# Nanobody mutations at the surface of an archaeal VapC ribonuclease

Target, ribonuclease VapC from Archaea: MIIIDTDILIEIFDKKSEKGAEALKRVLESGEDISITAINLHEILYGLQKYAKPVMEVLRLPVLSYTKRDASLSAKIELEAESRGLPIRRTDAMIASIAINNGASLYTLDIKHFKPLEALGLKLFP

Starting nanobody: EVQLVESGGGLVQAGGSLRLSCAASGFNFFILKADWYRQAPGKQRVVVASIVLEFVTTYSNSVKGRFTISRDNAKNTVYLQMNSLKPEDTAVYYCAALVLLPTFRVTKYWGQGTQVTVSS

Modelled complex:
């Protein structure tokens, strides 16, 4: 399973860029299951609606919820990252916890913030 | 499950036009990519047009400039507009789709095909 992070969703659904098309092609070629998290959905919907752009395609995507189990792991990831001095947003920890708990790989352009979380069990899609 | 049903095939004179439709039906699905294939008598099935989402289109050299793939998300339907038809366009035309299911699974579905015959 591949979770598509918000920055790639922006390239696909907002910018409709060549970079977004290539990213989607790579995901389709992998033959893996595809998801986004509820956190990613929030972020992409906010960005689209802020600029009065259509949301109907994004609303049709299946979404992984942010559960009690995810919240427990996310809090641990955030505290562990803080103790190591890692530059992490709360939303990064939330997305990472959902990915770990679902055995998913995260596809992101934000390598700087997510790469350190591999030590905590996150898998990144190459 | 998702079902794809092609329609719009038939007999047409060279230089004529046809519009093929591929209606997708089922519960809770999202079409990521759609393709039109064709299979001429005694030949292998080959892709002639592809669309990713609504805007990234590709065409084989044999149909570029004559065929246009499109889709209508409200109807879950994929189209192939075929103009300036030639006898060599005679084939069974198949719709294929990569579909994202509520289970997060990406699955490929095929239609049954529709015959296009172009007379000289």
């Amino acid at each position: 399973m591949i979770i598509i992070d918000t920055d790639i969703l922006i390239e696909i659904f907002d910018k409709k860029s060549e970079k977004g098309a290539e990213a989607l092609k790579r995901v389709l070629e992998s033959g893996e299951d595809i998801s986004i998290t509820a956190i990613n959905l929030h972020e992409i919907l906010y960005g689209l609606q802020k600029y009065a752009k259509p949301v109907m395609e994004v609303l049709r995507l299946p979404v992984l919820s942010y559960t009690k189990r995810d919240a427990s792991l996310s809090a641990k990831i955030e505290l562990e990252a803080e103790s190591r001095g890692l530059p992490i947003r709360r939303t990064d920890a939330m997305i990472a916890s959902i990915a770990i708990n679902n055995g998913a790989s995260l596809y992101t352009l934000d390598i700087k913030h997510f790469k350190p979380l591999e030590a905590l069990g996150l898998k990144l899609f190459p | 499950e998702v079902q794809l049903v092609e329609s719009g095939g038939g007999l047409v004179q060279a230089g004529g036009s046809l519009r093929l439709s591929c209606a997708a039906s089922g519960f809770n699905f999202f079409i990521l990519k759609a393709d039109w294939y064709r299979q001429a008598p005694g030949k292998q099935r080959v892709v002639v047009a592809s669309i990713v989402l609504e805007f990234v289109t590709t065409y084989s050299n044999s149909v570029k400039g004559r065929f246009t793939i499109s889709r209508d998300n409200a109807k879950n339907t994929v189209y192939l507009q075929m103009n300036s038809l030639k006898p060599e366009d005679t084939a069974v035309y198949y719709c294929a789709a990569l579909v994202l299911l509520p289970t997060f699974r990406v699955t490929k579905y095929w239609g049954q095909g529709t015959q296009v015959t172009v007379s000289s």

The site on VapC combines hydrophobic helix residues (A21, L24, L28), the strand residue I34 and the loop residues L61 and P62 with the charged side chains of K16, E57 and R60. All three of the nanobody's binding loops, CDR1 to CDR3, reach it. Numbering is sequential along each chain and follows no antibody scheme.

Every structure and binding effect described here comes from computation, not experiment.

## 1. F30Y and F104W

The binder's F30, in CDR1, rests against target E57, R60 and L61. Its F104, in CDR3, lies among target M1, I34, S35, P62, V63 and L64 and shares a backbone hydrogen bond with I34. The mutant scores far below the start. It has no reliable pose, so crowding by either larger ring is only a guess.

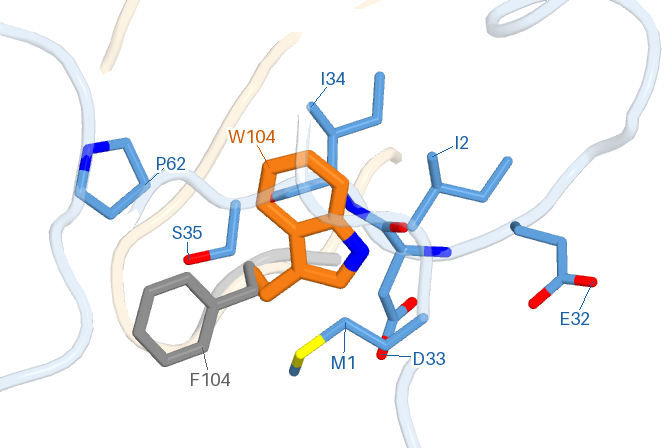
F104W overlaid on the earlier pose near target M1, I34, S35 and P62, with the old side chain gray, the new one orange and target residues blue. Here and below, any dashes link polar atoms that lie close in one sampled model; some don't hold up in repeat predictions, and the text doesn't count them.

## 2. F104I and R105Y

A branched side chain replaces the F104 ring, and tyrosine replaces the neighboring R105, which grazes target D33. Predicted affinity decreases sharply. The model cannot place this binder with confidence, and the two effects cannot be separated.

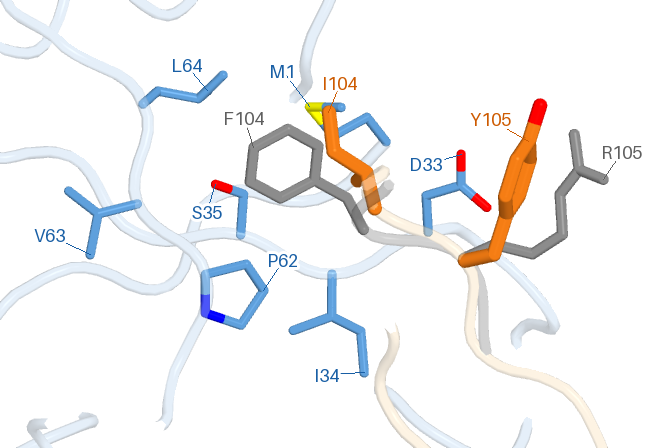
F104I and R105Y overlaid on the earlier pose near target D33, I34, S35 and P62.

## 3. F104G

Glycine removes the ring that lies against target I34, P62 and their neighbors. This mutant is predicted to bind worse than the start. Its pose is uncertain, which suggests that the ring helps seat the starting design.

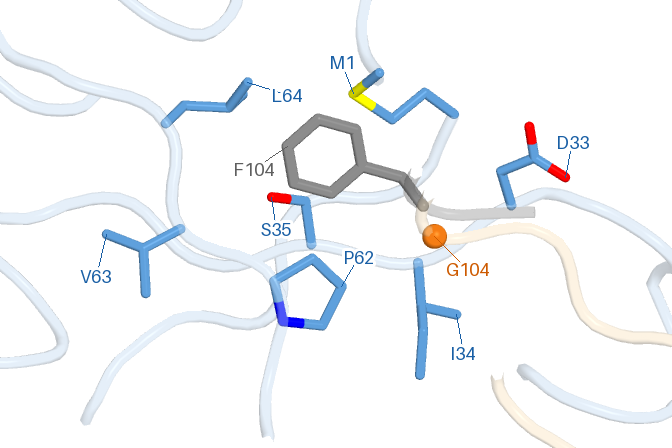
F104G beside target M1, I34, S35 and P62.

## 4. K33R and P102T

Both binder residues make only glancing contact, K33 in CDR1 with target L28 and P102 in CDR3 with target P62. By the model, the mutant is far less likely to bind. No dependable pose emerges, and such light contacts do not explain the loss. Removing proline might alter the shape of CDR3, or arginine might fit poorly.

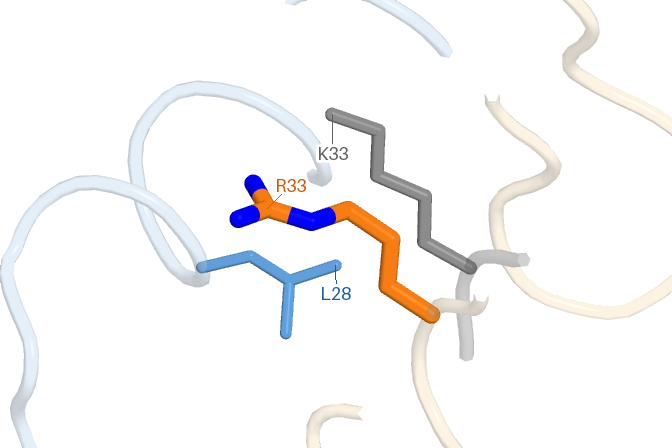
K33R beside target L28.

## 5. E54R

The binder's E54, in CDR2, sits near the like charge of target E57, and arginine reverses its sign. The mutant scores far below the start and has no trustworthy pose. Pairing opposite charges looks insufficient here, perhaps because the target's positive K16 also borders this loop.

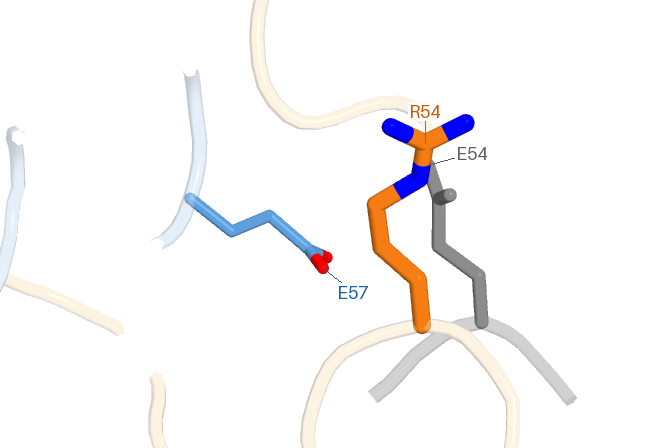
E54R beside target E57.

## 6. F30I

Isoleucine replaces the CDR1 ring that meets target E57, R60 and L61. Predicted affinity increases, making this the best design so far. I30 keeps contact with R60 and L61, while the binder's framework residue N73 loses a backbone hydrogen bond to R60. A compact hydrophobic group may fit better against the leucine and the arginine's carbon chain.

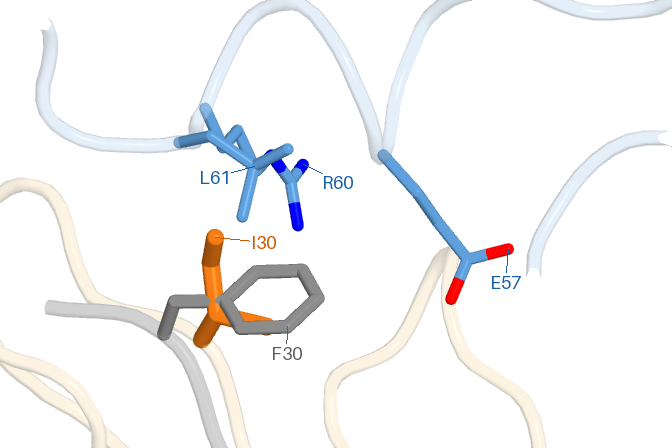
F30I beside target E57, R60 and L61.

## 7. F104G

The ring covering target I34 and P62 is removed again, now with I30 in the binder. The mutant scores about level with the best design so far and is not kept. G104 retains the backbone bond to I34. Elsewhere, binder E54 gains contact with target K16, and binder N73 loses a hydrogen bond to target E57. The need for the ring apparently depends on the rest of the binder.

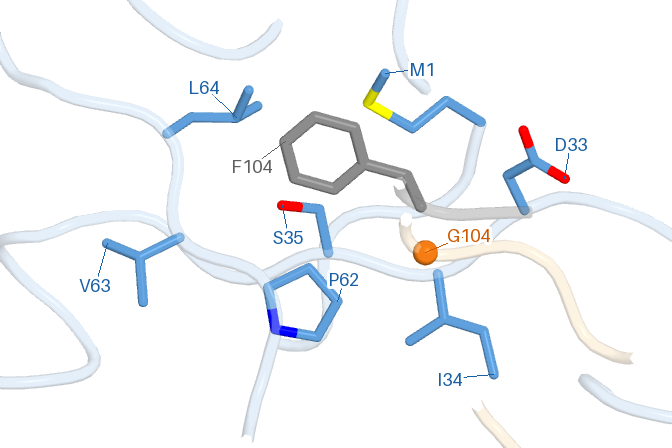
F104G beside target I34, S35, P62 and L64.

## 8. L53G

In the best design so far, L53 of CDR2 leans on target I12 and L24. With glycine there, the nanobody is predicted to bind better, and the mutation is carried forward. G53 hardly reaches L24, binder E54 settles against target K16, and N73 loses its bond to target E57. Those last two changes brought no gain in mutant 7, so the benefit may instead come from extra room or backbone freedom.

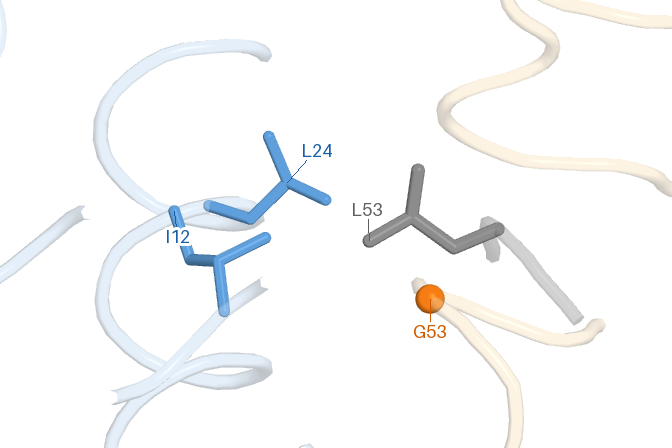
L53G beside target I12 and L24.

## 9. E54D and F104L

Aspartate shortens E54, which forms a salt bridge with target K16 while remaining near E57. Leucine replaces the F104 ring beside target I34 and P62. Predicted affinity decreases steeply, and the binder's placement becomes uncertain. A shorter acid might miss K16, but leucine could equally be responsible.

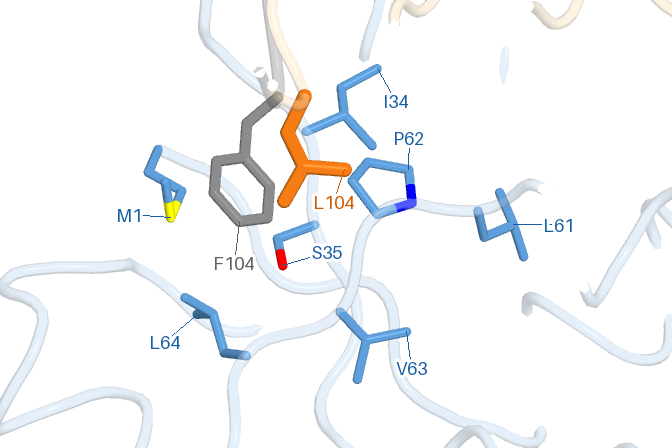
F104L overlaid on the earlier pose near target M1, I34, P62 and L64.

## 10. G53N

Asparagine adds a polar side chain at G53, which only skims target L24. The mutant scores far below the best design so far. The binder shifts: N53 meets target D33, and binder V52 leaves target L24 and K25. Since glycine outperforms both leucine and asparagine, this position probably needs little bulk or a backbone shape that glycine adopts easily.

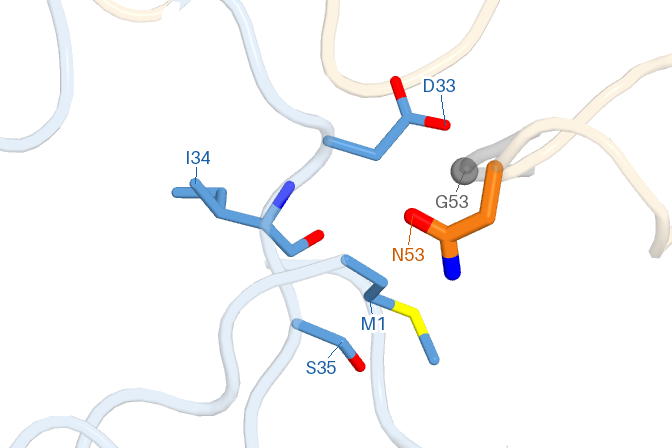
G53N near target M1, D33, I34 and S35, with the old binder overlaid on the mutant's pose.

## 11. L98E

Glutamate puts a charge at L98 of CDR3, which lightly brushes target L28. Predicted affinity is essentially unchanged, and leucine stays. E98 makes similarly faint contact, while binder K33 comes to rest on L28. Position 98 may be exposed enough to tolerate a charge.

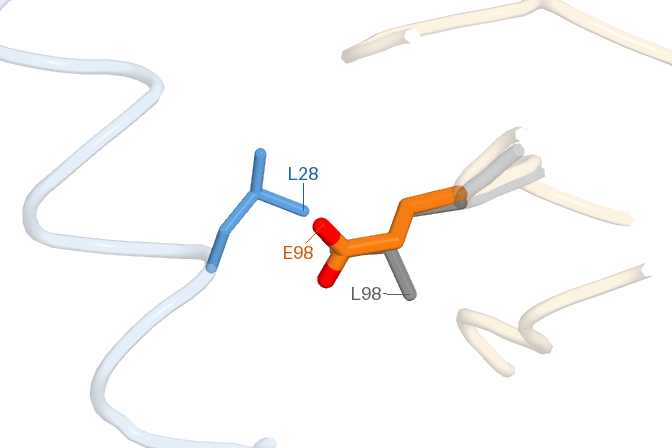
L98E beside target L28.

## 12. L100M and F104E

Both of these CDR3 residues lie against target I34 and P62. The mutant is predicted to bind far worse, with no credible pose. Placing an acid on a mostly hydrophobic patch is a plausible cost, though methionine's part is unknown.

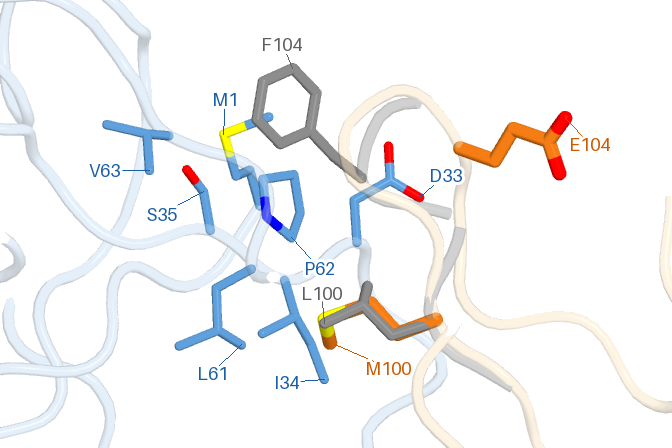
L100M and F104E overlaid on the earlier pose near target M1, I34, L61 and P62.

## 13. F55V and F104G

Two rings go together: F55 of CDR2, which contacts target K16, and F104, beside target I34 and P62. The mutant scores above the best design so far, and both mutations are kept. V55 lightly touches target K16, S17, E18 and A21, G104 holds its backbone bond, and binder I30 gains contact with target E57. The neutral result of mutant 7 points toward F55V as the helpful change, but it is not tested alone.

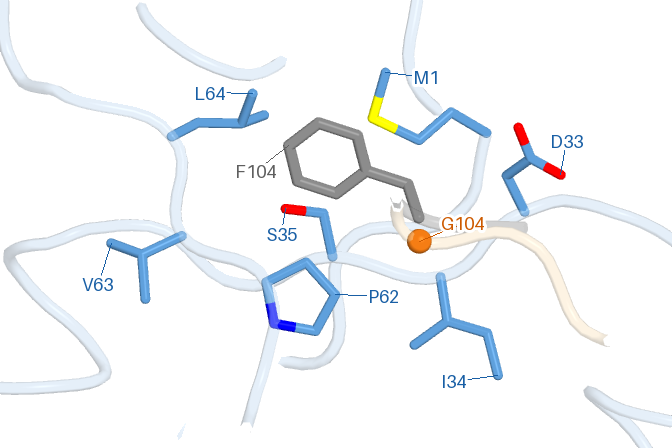
F104G beside target M1, I34, P62 and V63.

## 14. G104H

Histidine restores a ring at G104, which holds target I34 through its backbone alone. The mutant is about as likely to bind, by the model, so glycine remains. H104 keeps that bond, contacts target M1, S35, P62 and L64, and hydrogen-bonds to S35. The cost of stripping water from a polar ring may offset these added contacts.

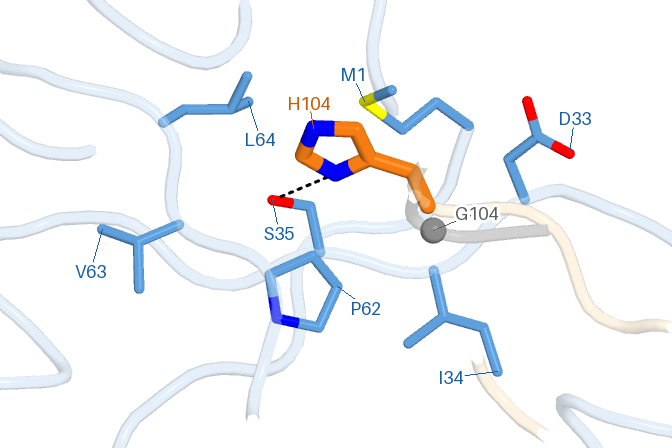
G104H beside target M1, I34, S35, P62 and L64.

## 15. V56S and L101G

V56 of CDR2 sits against target helix residues E18 and A21, while L101 of CDR3 just reaches target P62. Predicted affinity increases, and both mutations are carried forward. S56 hydrogen-bonds to target K25, binder V55 presses closer to E18, and G101 stays at the fringe of P62. The new polar bond may help, as may a more flexible CDR3, but neither mutation is isolated.

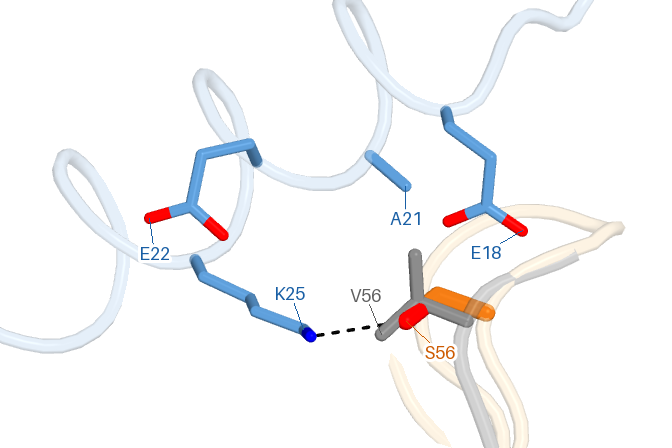
V56S beside target E18, A21, E22 and K25.

## 16. V55D and L98V

The binder's V55 now lies against target K16 and E18, and its L98 against target L28. This mutant is predicted to bind much worse. D55 and V98 keep only faint contact with K16 and L28, respectively. Binder N28 leaves target R60 and binder V106 leaves L28, although K33 moves onto that leucine. Repulsion between D55 and E18 and poorer hydrophobic cover of L28 are both possible causes.

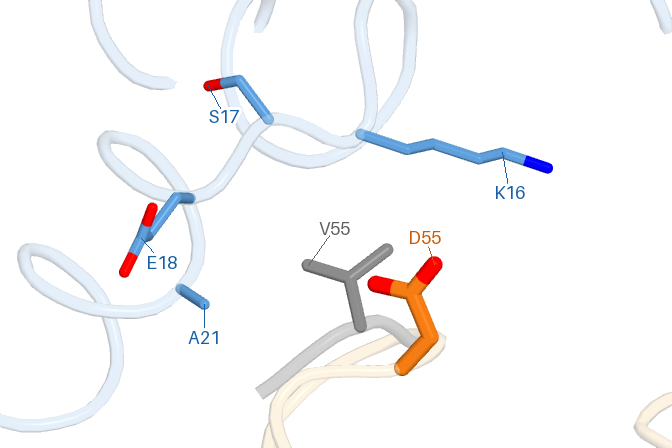
V55D beside target K16, S17, E18 and A21.

## 17. N28W and V55Q

Tryptophan replaces N28 of CDR1, which rests on target R60, and glutamine replaces V55 beside target K16 and E18. The mutant scores below the best design so far. W28 still meets R60, whereas Q55 only grazes K16 and loses E18. That looser fit may account for the decline, though tryptophan's bulk could contribute.

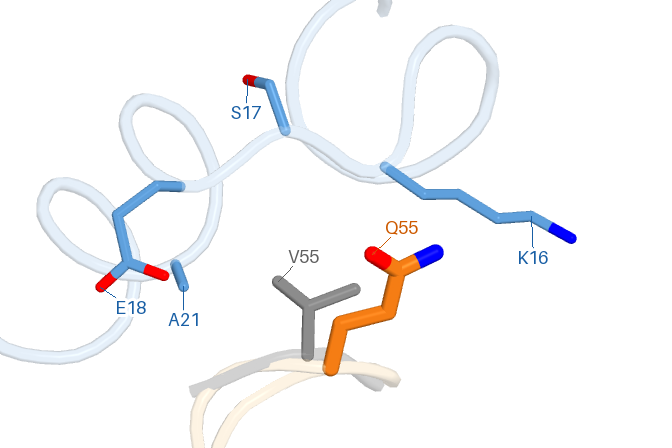
V55Q beside target K16, S17, E18 and A21.

## The resulting design

The best design overall is mutant 15: EVQLVESGGGLVQAGGSLRLSCAASGFNFIILKADWYRQAPGKQRVVVASIVGEVSTTYSNSVKGRFTISRDNAKNTVYLQMNSLKPEDTAVYYCAALVLGPTGRVTKYWGQGTQVTVSS

It carries F30I, L53G, F55V, V56S, L101G and F104G. It scores far above the start, and its interface is predicted with confidence.

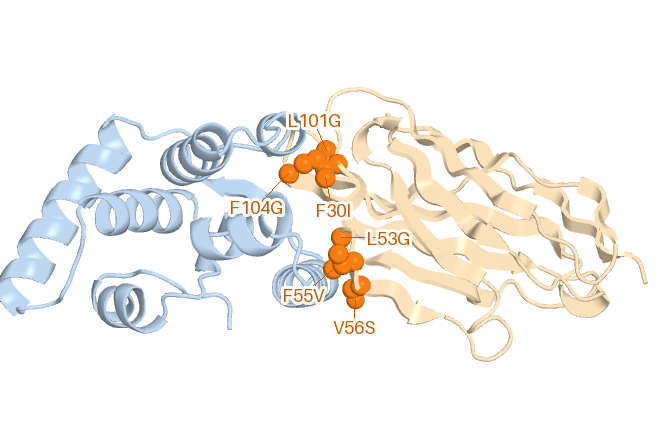
The whole final complex, with the target pale blue, the binder pale orange and the side chains that differ from the start as orange spheres.

## What this target wants from a binder

The predictions favor a design that covers the target's hydrophobic residues with aliphatic side chains. Binder L32, L98 and V106 meet target L28, V52 meets L24 and K25, and L100 meets I34 and P62. In CDR1, isoleucine is preferred to phenylalanine at position 30, against target R60 and L61.

In CDR2, the favored combination is glycine at 53, glutamate at 54 for the salt bridge to target K16, valine at 55 against K16 and E18, and serine at 56 for the hydrogen bond to K25. In CDR3, position 104 bonds to target I34 through its backbone, and once I30 is present it needs no side chain.

The predictions argue against asparagine at binder position 53 and arginine at 54. They also disfavor mutants with aspartate at 54, aspartate or glutamine at 55, or tryptophan, isoleucine, leucine or glutamate at 104, although each of these comes with a second mutation that may share the blame. Even lightly contacting positions call for care, as the large predicted loss from K33R with P102T shows.